# Shaping a minibinder against a fungal helicase ATP-binding domain protein

The target, a helicase ATP-binding domain-containing protein from Eurotiomycetes (possibly a single domain of it): MFERSMLENIIVAMDTGSGKTHVALLRIRAELERSPCTKSLIVWFLAPHVELCNQQYRELCKGLPATKIKLLVGSDNVHRWSEQSIWDAALDHVRLVISTHKILEDALAHNFVKLETLSLLVFDEEAHHCVRKHPANAIMQRFYHPRRMKLGFDSVPHILGLTASPIQSKLKQLK

The starting design, a 74-residue minibinder: EPPFRIIIVNDHGKRGKDNKDKLVSIVDFVLIFLGGGDMTYEEFREILLEQLKPFKLSEDEISELIKEVLKELE

Predicted structure:
């Protein structure tokens, strides 16, 4: 029973950000213990803004003090990483990466990061009304679903989706 | 087998008034994870019915939520 729930794709809707961070921390810890470091599998945590990436980086470092965690945001000039060797060096022994959606999307599109090296994708998302414009949709439609449909669910990372409480003012803004 | 499981943590929203907006946001998110093109409308609907059972929504209410989400794709 518990092992099956750990293998399922899970969407968690919570009203508070601290609750979502705690759920993410528990799920990430379980994933890191399930996946031995010798396989070089990476958990990738996605947040919509650089400030949220920085905030979650601090929280995850506190909760995972023995884990090599990498923060990738625009200030690191990641868009200029044009060779596989640069990516390989930056991710060497890294078990958890935190970035914006665009950084992972570009790394997958250029084949510098392969979906098969990821064990868990965590989406820390704000409430969103428009599916087509949702930043997670680009990753799911361009990379996750094509691979899943071709090679099956065992070929793609597990998914943890964290959605904030829907705020009616944010929904009105998105329309 | 369903590709996902939905867990809702209640009572931080205080009242039930916001449940519709939460459900729309959840359905949007679910559609992203299910939207690989290999699932029919009926299969998507059945998954939502099973996953949203704790909210005790009727089939008509689920259908209206799905229609609202799909309008944004047009």
């Amino acid at each position: 029973m518990f092992e099956r729930s750990m293998l399922e794709n899970i969407i968690v809707a919570m009203d508070t950000g601290s609750g979502k961070t705690h759920v993410a921390l528990l799920r990430i810890r379980a994933e890191l213990e399930r996946s031995p470091c010798t396989k070089s599998l990476i958990v990738w945590f996605l947040a919509p803004h650089v400030e949220l990436c920085n905030q979650q980086y601090r929280e995850l470092c506190k909760g995972l003090p023995a884990t090599k965690i990498k923060l990738l945001v625009g200030s690191d000039n990641v868009h200029r990483w044009s060779e596989q060797s640069i990516w390989d060096a930056a991710l060497d022994h890294v078990r958890l990466v935190i970035s914006t959606h665009k950084i992972l999307e570009d790394a997958l599109a250029h084949n510098f990061v392969k979906l098969e090296t990821l064990s868990l994708l965590v989406f820390d998302e704000e409430a969103h009304h428009c599916v087509r414009k949702h930043p997670a949709n680009a990753i799911m439609q361009r990379f996750y679903h094509p691979r899943r449909m071709k090679l099956g669910f065992d070929s793609v990372p597990h998914i943890l989706g964290l959605t904030a409480s829907p705020i009616q003012s944010k929904l009105k803004q998105l329309k | 087998e369903p590709p996902f499981r939905i867990i809702i943590v209640n009572d931080h929203g205080k009242r039930g008034k916001d449940n519709k907006d939460k459900l729309v946001s959840i359905v949007d998110f679910v559609l992203i994870f299910l939207g690989g093109g290999d699932m029919t409308y009926e299969e998507f609907r059945e998954i939502l019915l099973e996953q949203l059972k704790p909210f005790k929504l009727s089939e008509d209410e689920i259908s209206e939520l799905i229609k609202e989400v799909l309008k944004e794709l047009e």

The target site includes largely nonpolar strand residues (Ile10 to Ala13, Phe123, Ile159, Gly161), helical residues (Asn137, Met140, Gln141, His145, Arg148, Met149) and adjoining loops. The starting design has no reliably predicted binding mode. All structures and outcomes here are computed by modelling the interface, and none is measured. Mutations always refer to the binder.

## 1. F33D + E72L

F33D + E72L scores below the starting design, which is the current lead. Helix 1 trades an aromatic ring for a carboxylate, and helix 3 trades a carboxylate for leucine. Neither design docks reliably, so contacts cannot explain the decline.

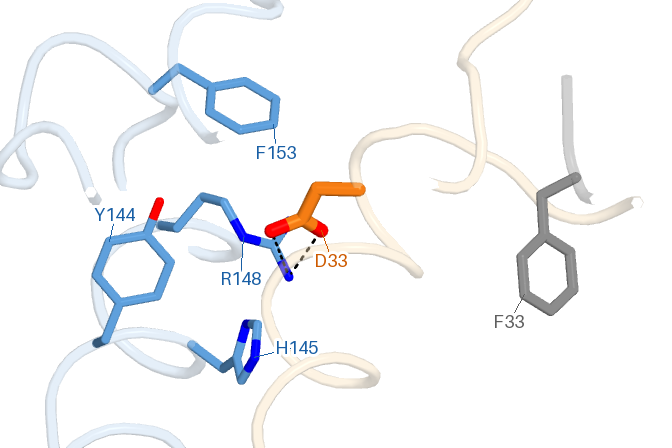
F33D, with the old binder laid onto the new pose, shows the old side chain in gray, the new in orange, and target Tyr144, His145, Arg148 and Phe153 in blue. Throughout, dashed lines are the polar contacts of just the one model drawn; the discussion ignores those that don't recur across predictions.

## 2. I6F + F29L + L31K

I6F + F29L + L31K is predicted to be damaging. Strand 1 gains a ring, while helix 1 loses one and acquires a charge. Lysine in place of leucine might disturb the binder's own packing, but the placement is too uncertain to suggest more.

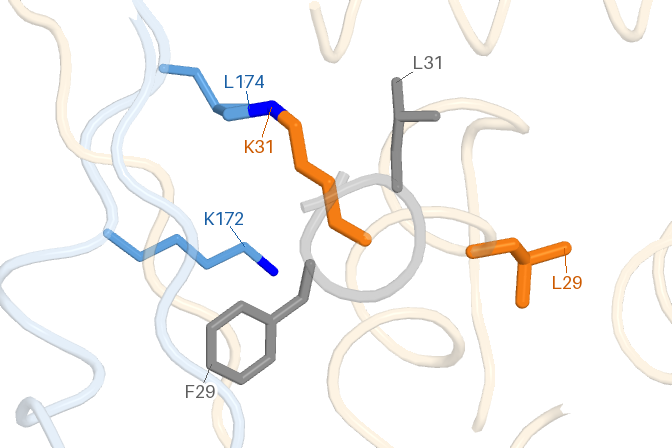
F29L and L31K appear with target Lys172 and Leu174, the old binder overlaid on the new pose.

## 3. K22Q + L73F

With K22Q + L73F, predicted affinity is essentially unchanged. Removing a charge from helix 1 and enlarging a nonpolar residue in helix 3 leaves the binding mode unresolved, and neither mutation is kept.

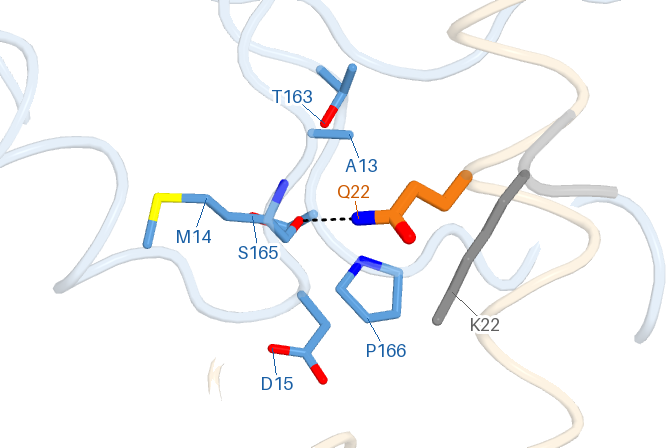
K22Q is shown with target Ala13, Met14, Asp15 and Thr163.

## 4. I32L

I32L is predicted to be tolerated, without benefit. This helix 1 mutation moves a branch point while preserving size and hydrophobicity. The docking stays uncertain, and isoleucine is retained.

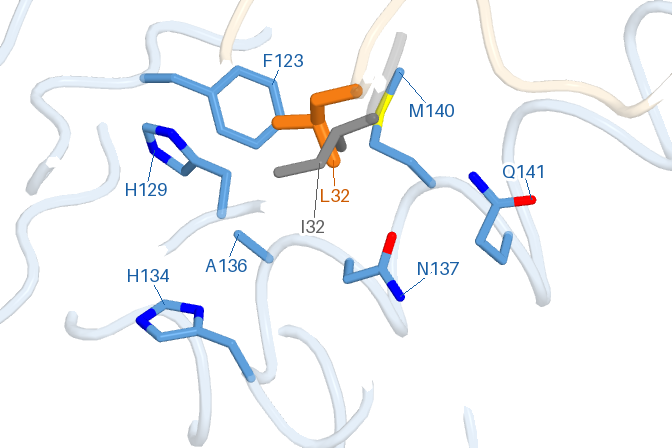
I32L is shown with target Phe123, Ala136, Asn137 and Met140.

## 5. S25W + F29H + F33T

Predicted affinity is lower for S25W + F29H + F33T. Helix 1 gains a bulky indole and exchanges two phenylalanines for more polar residues. No dependable contacts are available to assign a cause, and the starting design remains the current lead.

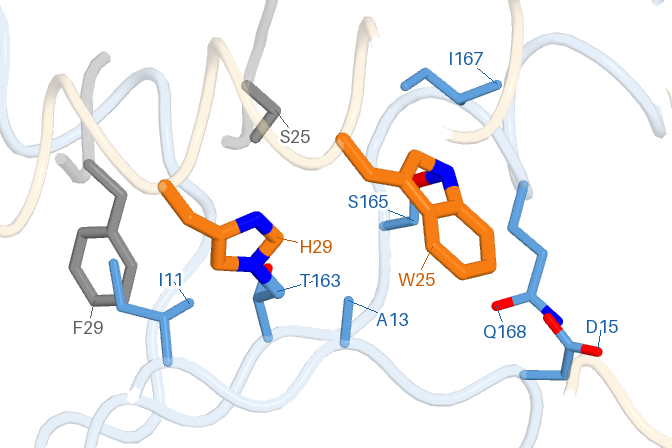
F29H and S25W appear with target Ile11, Ala13, Asp15 and Thr163.

## 6. P3Y + K22M + F29M

P3Y + K22M + F29M scores above the starting design and becomes the current lead. A defined complex now emerges. On binder helix 1, Met22 rests against target Ala13 and Met14, while Met29 lies across target Ile11, Glu125, Gly161, Leu162 and Thr163. In a binder loop, Tyr3 only grazes target Asn9 and Phe153.

Flexible, unbranched methionine plausibly follows this strand surface better than a rigid ring or a charged lysine, although no mutation can be credited separately.

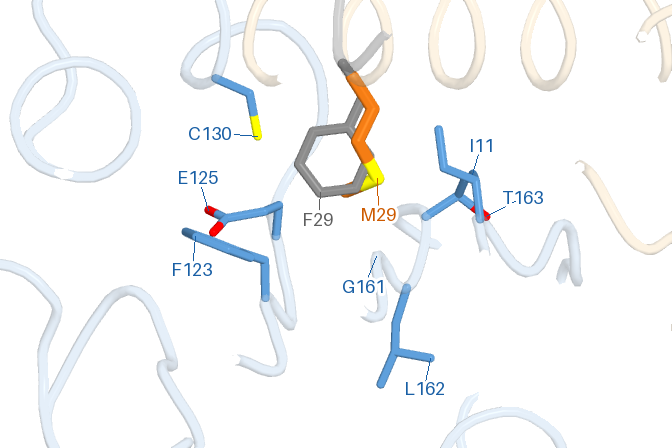
F29M is shown with target Ile11, Phe123, Glu125, Gly161 and Thr163.

## 7. D18E + I32V + F33Y

D18E + I32V + F33Y is predicted to destabilize the complex, and the defined binding mode disappears. In the current lead, binder Ile32 meets target Ala136 and Asn137, and binder Phe33 sits among target Ile11, Phe123, Met140, Ile159 and Gly161. A tyrosine hydroxyl may be costly to bury there, or valine may reach too short. Binder Asp18 has no persistent target contact to lose.

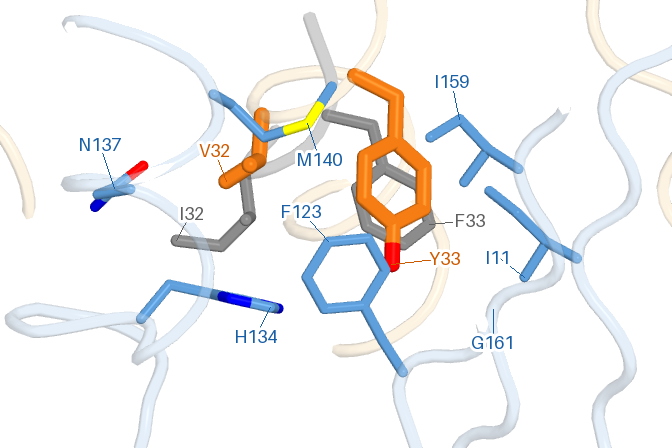
F33Y and I32V appear with target Ile11, Phe123, Asn137, Met140 and Ile159.

## 8. M29I + F33R

M29I + F33R scores far below the current lead and cannot be placed reliably. Arginine would bring a charge into the nonpolar pocket that holds binder Phe33. Shorter, β-branched isoleucine may also fail to cover the surface from target Ile11 to Thr163 as methionine does. Either could account for the large loss.

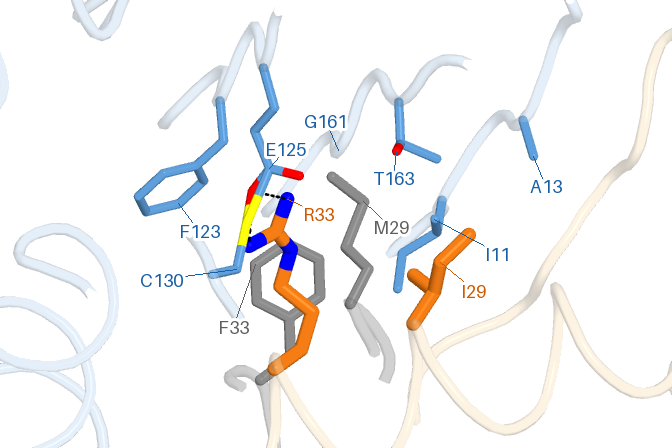
F33R and M29I appear with target Ile11, Phe123, Glu125 and Thr163.

## 9. Y3Q + I32Q

Y3Q + I32Q scores about level with the current lead and is not adopted. Binder Gln3, like tyrosine, only skims the target. Binder Gln32 keeps the contact with target Asn137 but not Ala136. As the binder shifts, the backbone hydrogen bond to target His145 passes from its Phe33 to Gln32, and its Asp28 reaches target Cys130. Gains and losses appear to cancel.

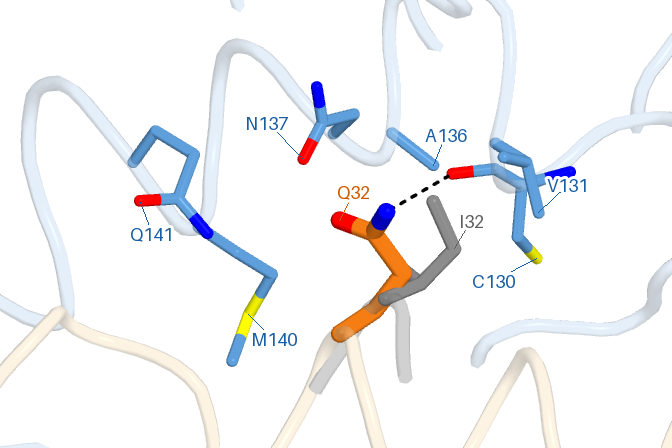
I32Q is shown with target Cys130, Ala136, Asn137 and Met140.

## 10. I7F + N10V + I32N

I7F + N10V + I32N is predicted to be tolerated, and the current lead stands. In binder strand 1, Phe7 preserves the packing against target Ile10 and backbone pairing with Ile11, but loses the pairing with Ala13. Binder Val10 gives up target Met14 and merely brushes Ala13, and binder Asn32 makes only glancing contacts. New packing of binder Arg5 against target Glu8 may compensate in part.

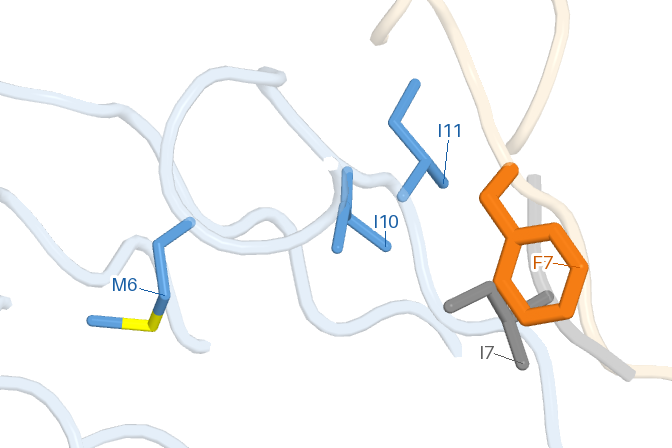
I7F is shown with target Met6, Ile10 and Ile11.

## 11. G35V

G35V is predicted to stabilize the complex and is carried forward. Glycine in this loop after helix 1 makes no lasting target contact, whereas valine leans against target Asn137 and Gln141. Elsewhere, binder Tyr3 gains a hydrogen bond to target Arg148. Valine probably helps by adding contact surface, since even polar side chains offer methylene groups for packing, and it may also stiffen the loop.

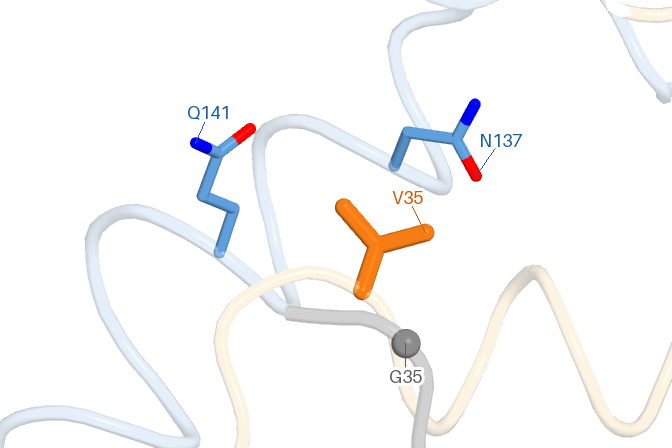
G35V is shown with target Asn137 and Gln141.

## 12. G36I + L73I

For G36I + L73I, predicted affinity is lower. Binder Ile36 engages target Met149, which glycine only grazes, but binder Asp38 loses that same partner. In helix 3, binder Leu73 lies against target Cys130, whereas isoleucine just brushes target Arg132. Binder Val30 also leaves target Ile11. New helix 1 contacts with target Thr163 and His128 apparently do not make up the difference.

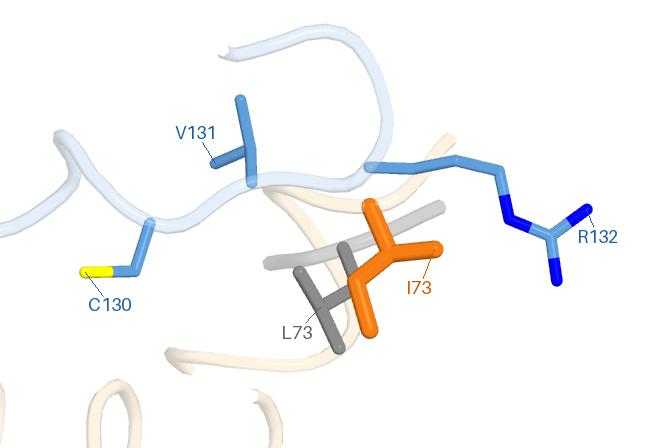
L73I is shown with target Cys130, Val131 and Arg132.

## 13. D11T + V30A

D11T + V30A scores far above the current lead and replaces it. Binder loop position 11 has no persistent target contact before or after, and Ala30 touches target Ile11 more lightly than valine does. The neighbours rearrange: binder Met29 and Ile32 gain target Phe123, and Ile32 also gains target Met140. Binder Phe33 gives up target Phe123, Gly161 and its backbone hydrogen bond to His145.

Smaller alanine may let helix 1 settle more favorably, while threonine may ease long-range repulsion from target Asp15. The two contributions are not separated.

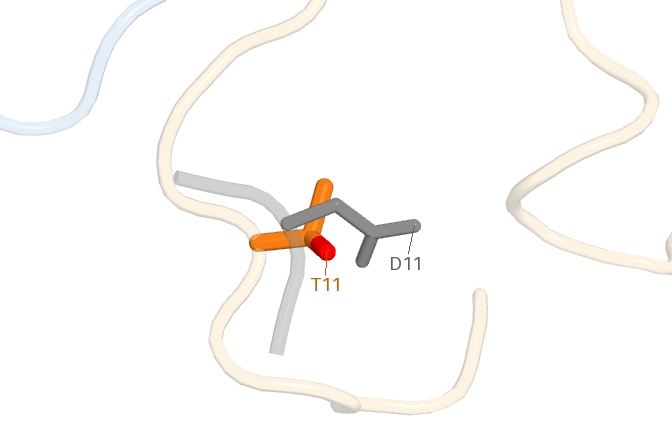
D11T is shown with no target residue near enough to draw.

## 14. H12R + G37A + E74Q

H12R + G37A + E74Q, all in loops, is predicted to be damaging. Binder Arg12 turns a hydrogen bond with target Asp15 into a salt bridge, Ala37 presses on target His145, and Gln74, like glutamate, skims target Arg132. Binder Ile32 and Phe33 both lose target Met140, and the backbone bond to His145 moves from Ile32 to Phe33. The lost nonpolar packing may outweigh the salt bridge and other new contacts.

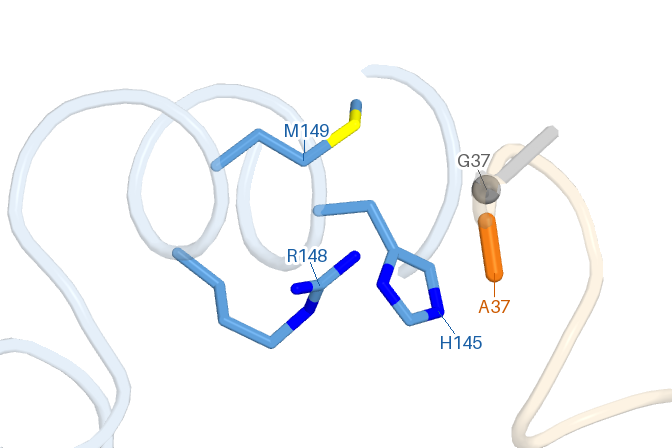
G37A is shown with target His145, Arg148 and Met149.

## 15. G37A

G37A alone scores below the current lead. Alanine again presses on target His145, which glycine only skirts, and binder Ile32 again loses target Met140 and its backbone bond to His145. Binder Tyr3 also loses its hydrogen bond to target Arg148. Despite new contacts with target Ile10, Ile11 and Cys130, one methyl group is enough to do harm, perhaps by crowding the target helix or restricting the loop.

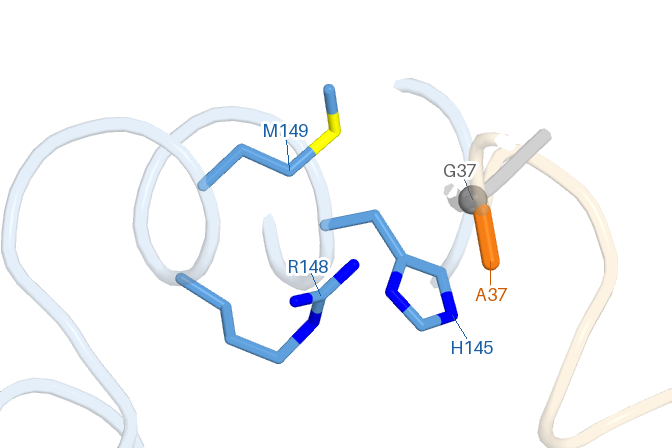
G37A appears beside target His145, Arg148 and Met149.

## The final design and what the target wants

Design 13 is the overall best. It carries P3Y + D11T + K22M + F29M + V30A + G35V, scores far above the start and has a confidently modelled interface.

Its sequence: EPYFRIIIVNTHGKRGKDNKDMLVSIVDMALIFLVGGDMTYEEFREILLEQLKPFKLSEDEISELIKEVLKELE

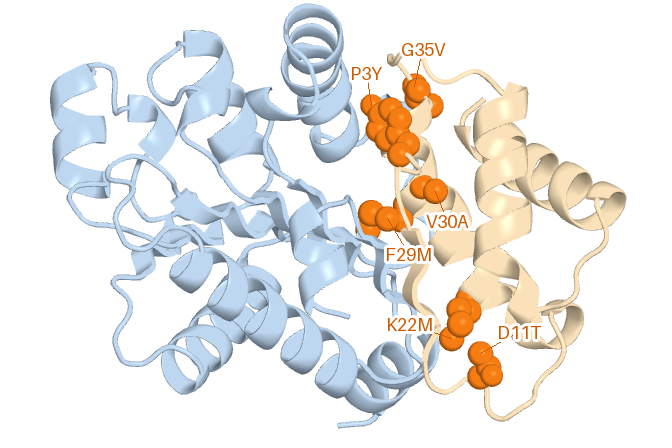
The final complex shows the target in pale blue, the binder in pale orange and the side chains that differ from the start as orange spheres.

The predictions favor a binder that pairs a strand with the target's strand and lays a nonpolar helix face beside it. Binder Arg5, Ile7 and Val9 form backbone hydrogen bonds along target Asn9, Ile11 and Ala13. On helix 1, flexible Met22 and Met29 cover the surface around target Ala13 and Gly161, Ile32 meets target Phe123 and Met140, and aromatic Phe33 sits among target Ile11, Met140 and Ile159. Position 32 also tolerates polar amides in the earlier combinations tried.

Around this core, the predictions favor valine at binder position 35 against target Gln141, glycine at 37, and small Ala30 together with uncharged Thr11. At the rim, binder Tyr3 and Asp38 make polar links to target Arg148, binder Arg5 to target Glu8, and binder His12 to target Asp15, while binder Leu73 covers target Cys130 and Val131.

The clearest change to avoid is alanine at position 37. Polar or charged replacements for binder Phe33, and isoleucine at 29, 36 or 73, are also disfavored in the predictions, though only tested alongside other mutations.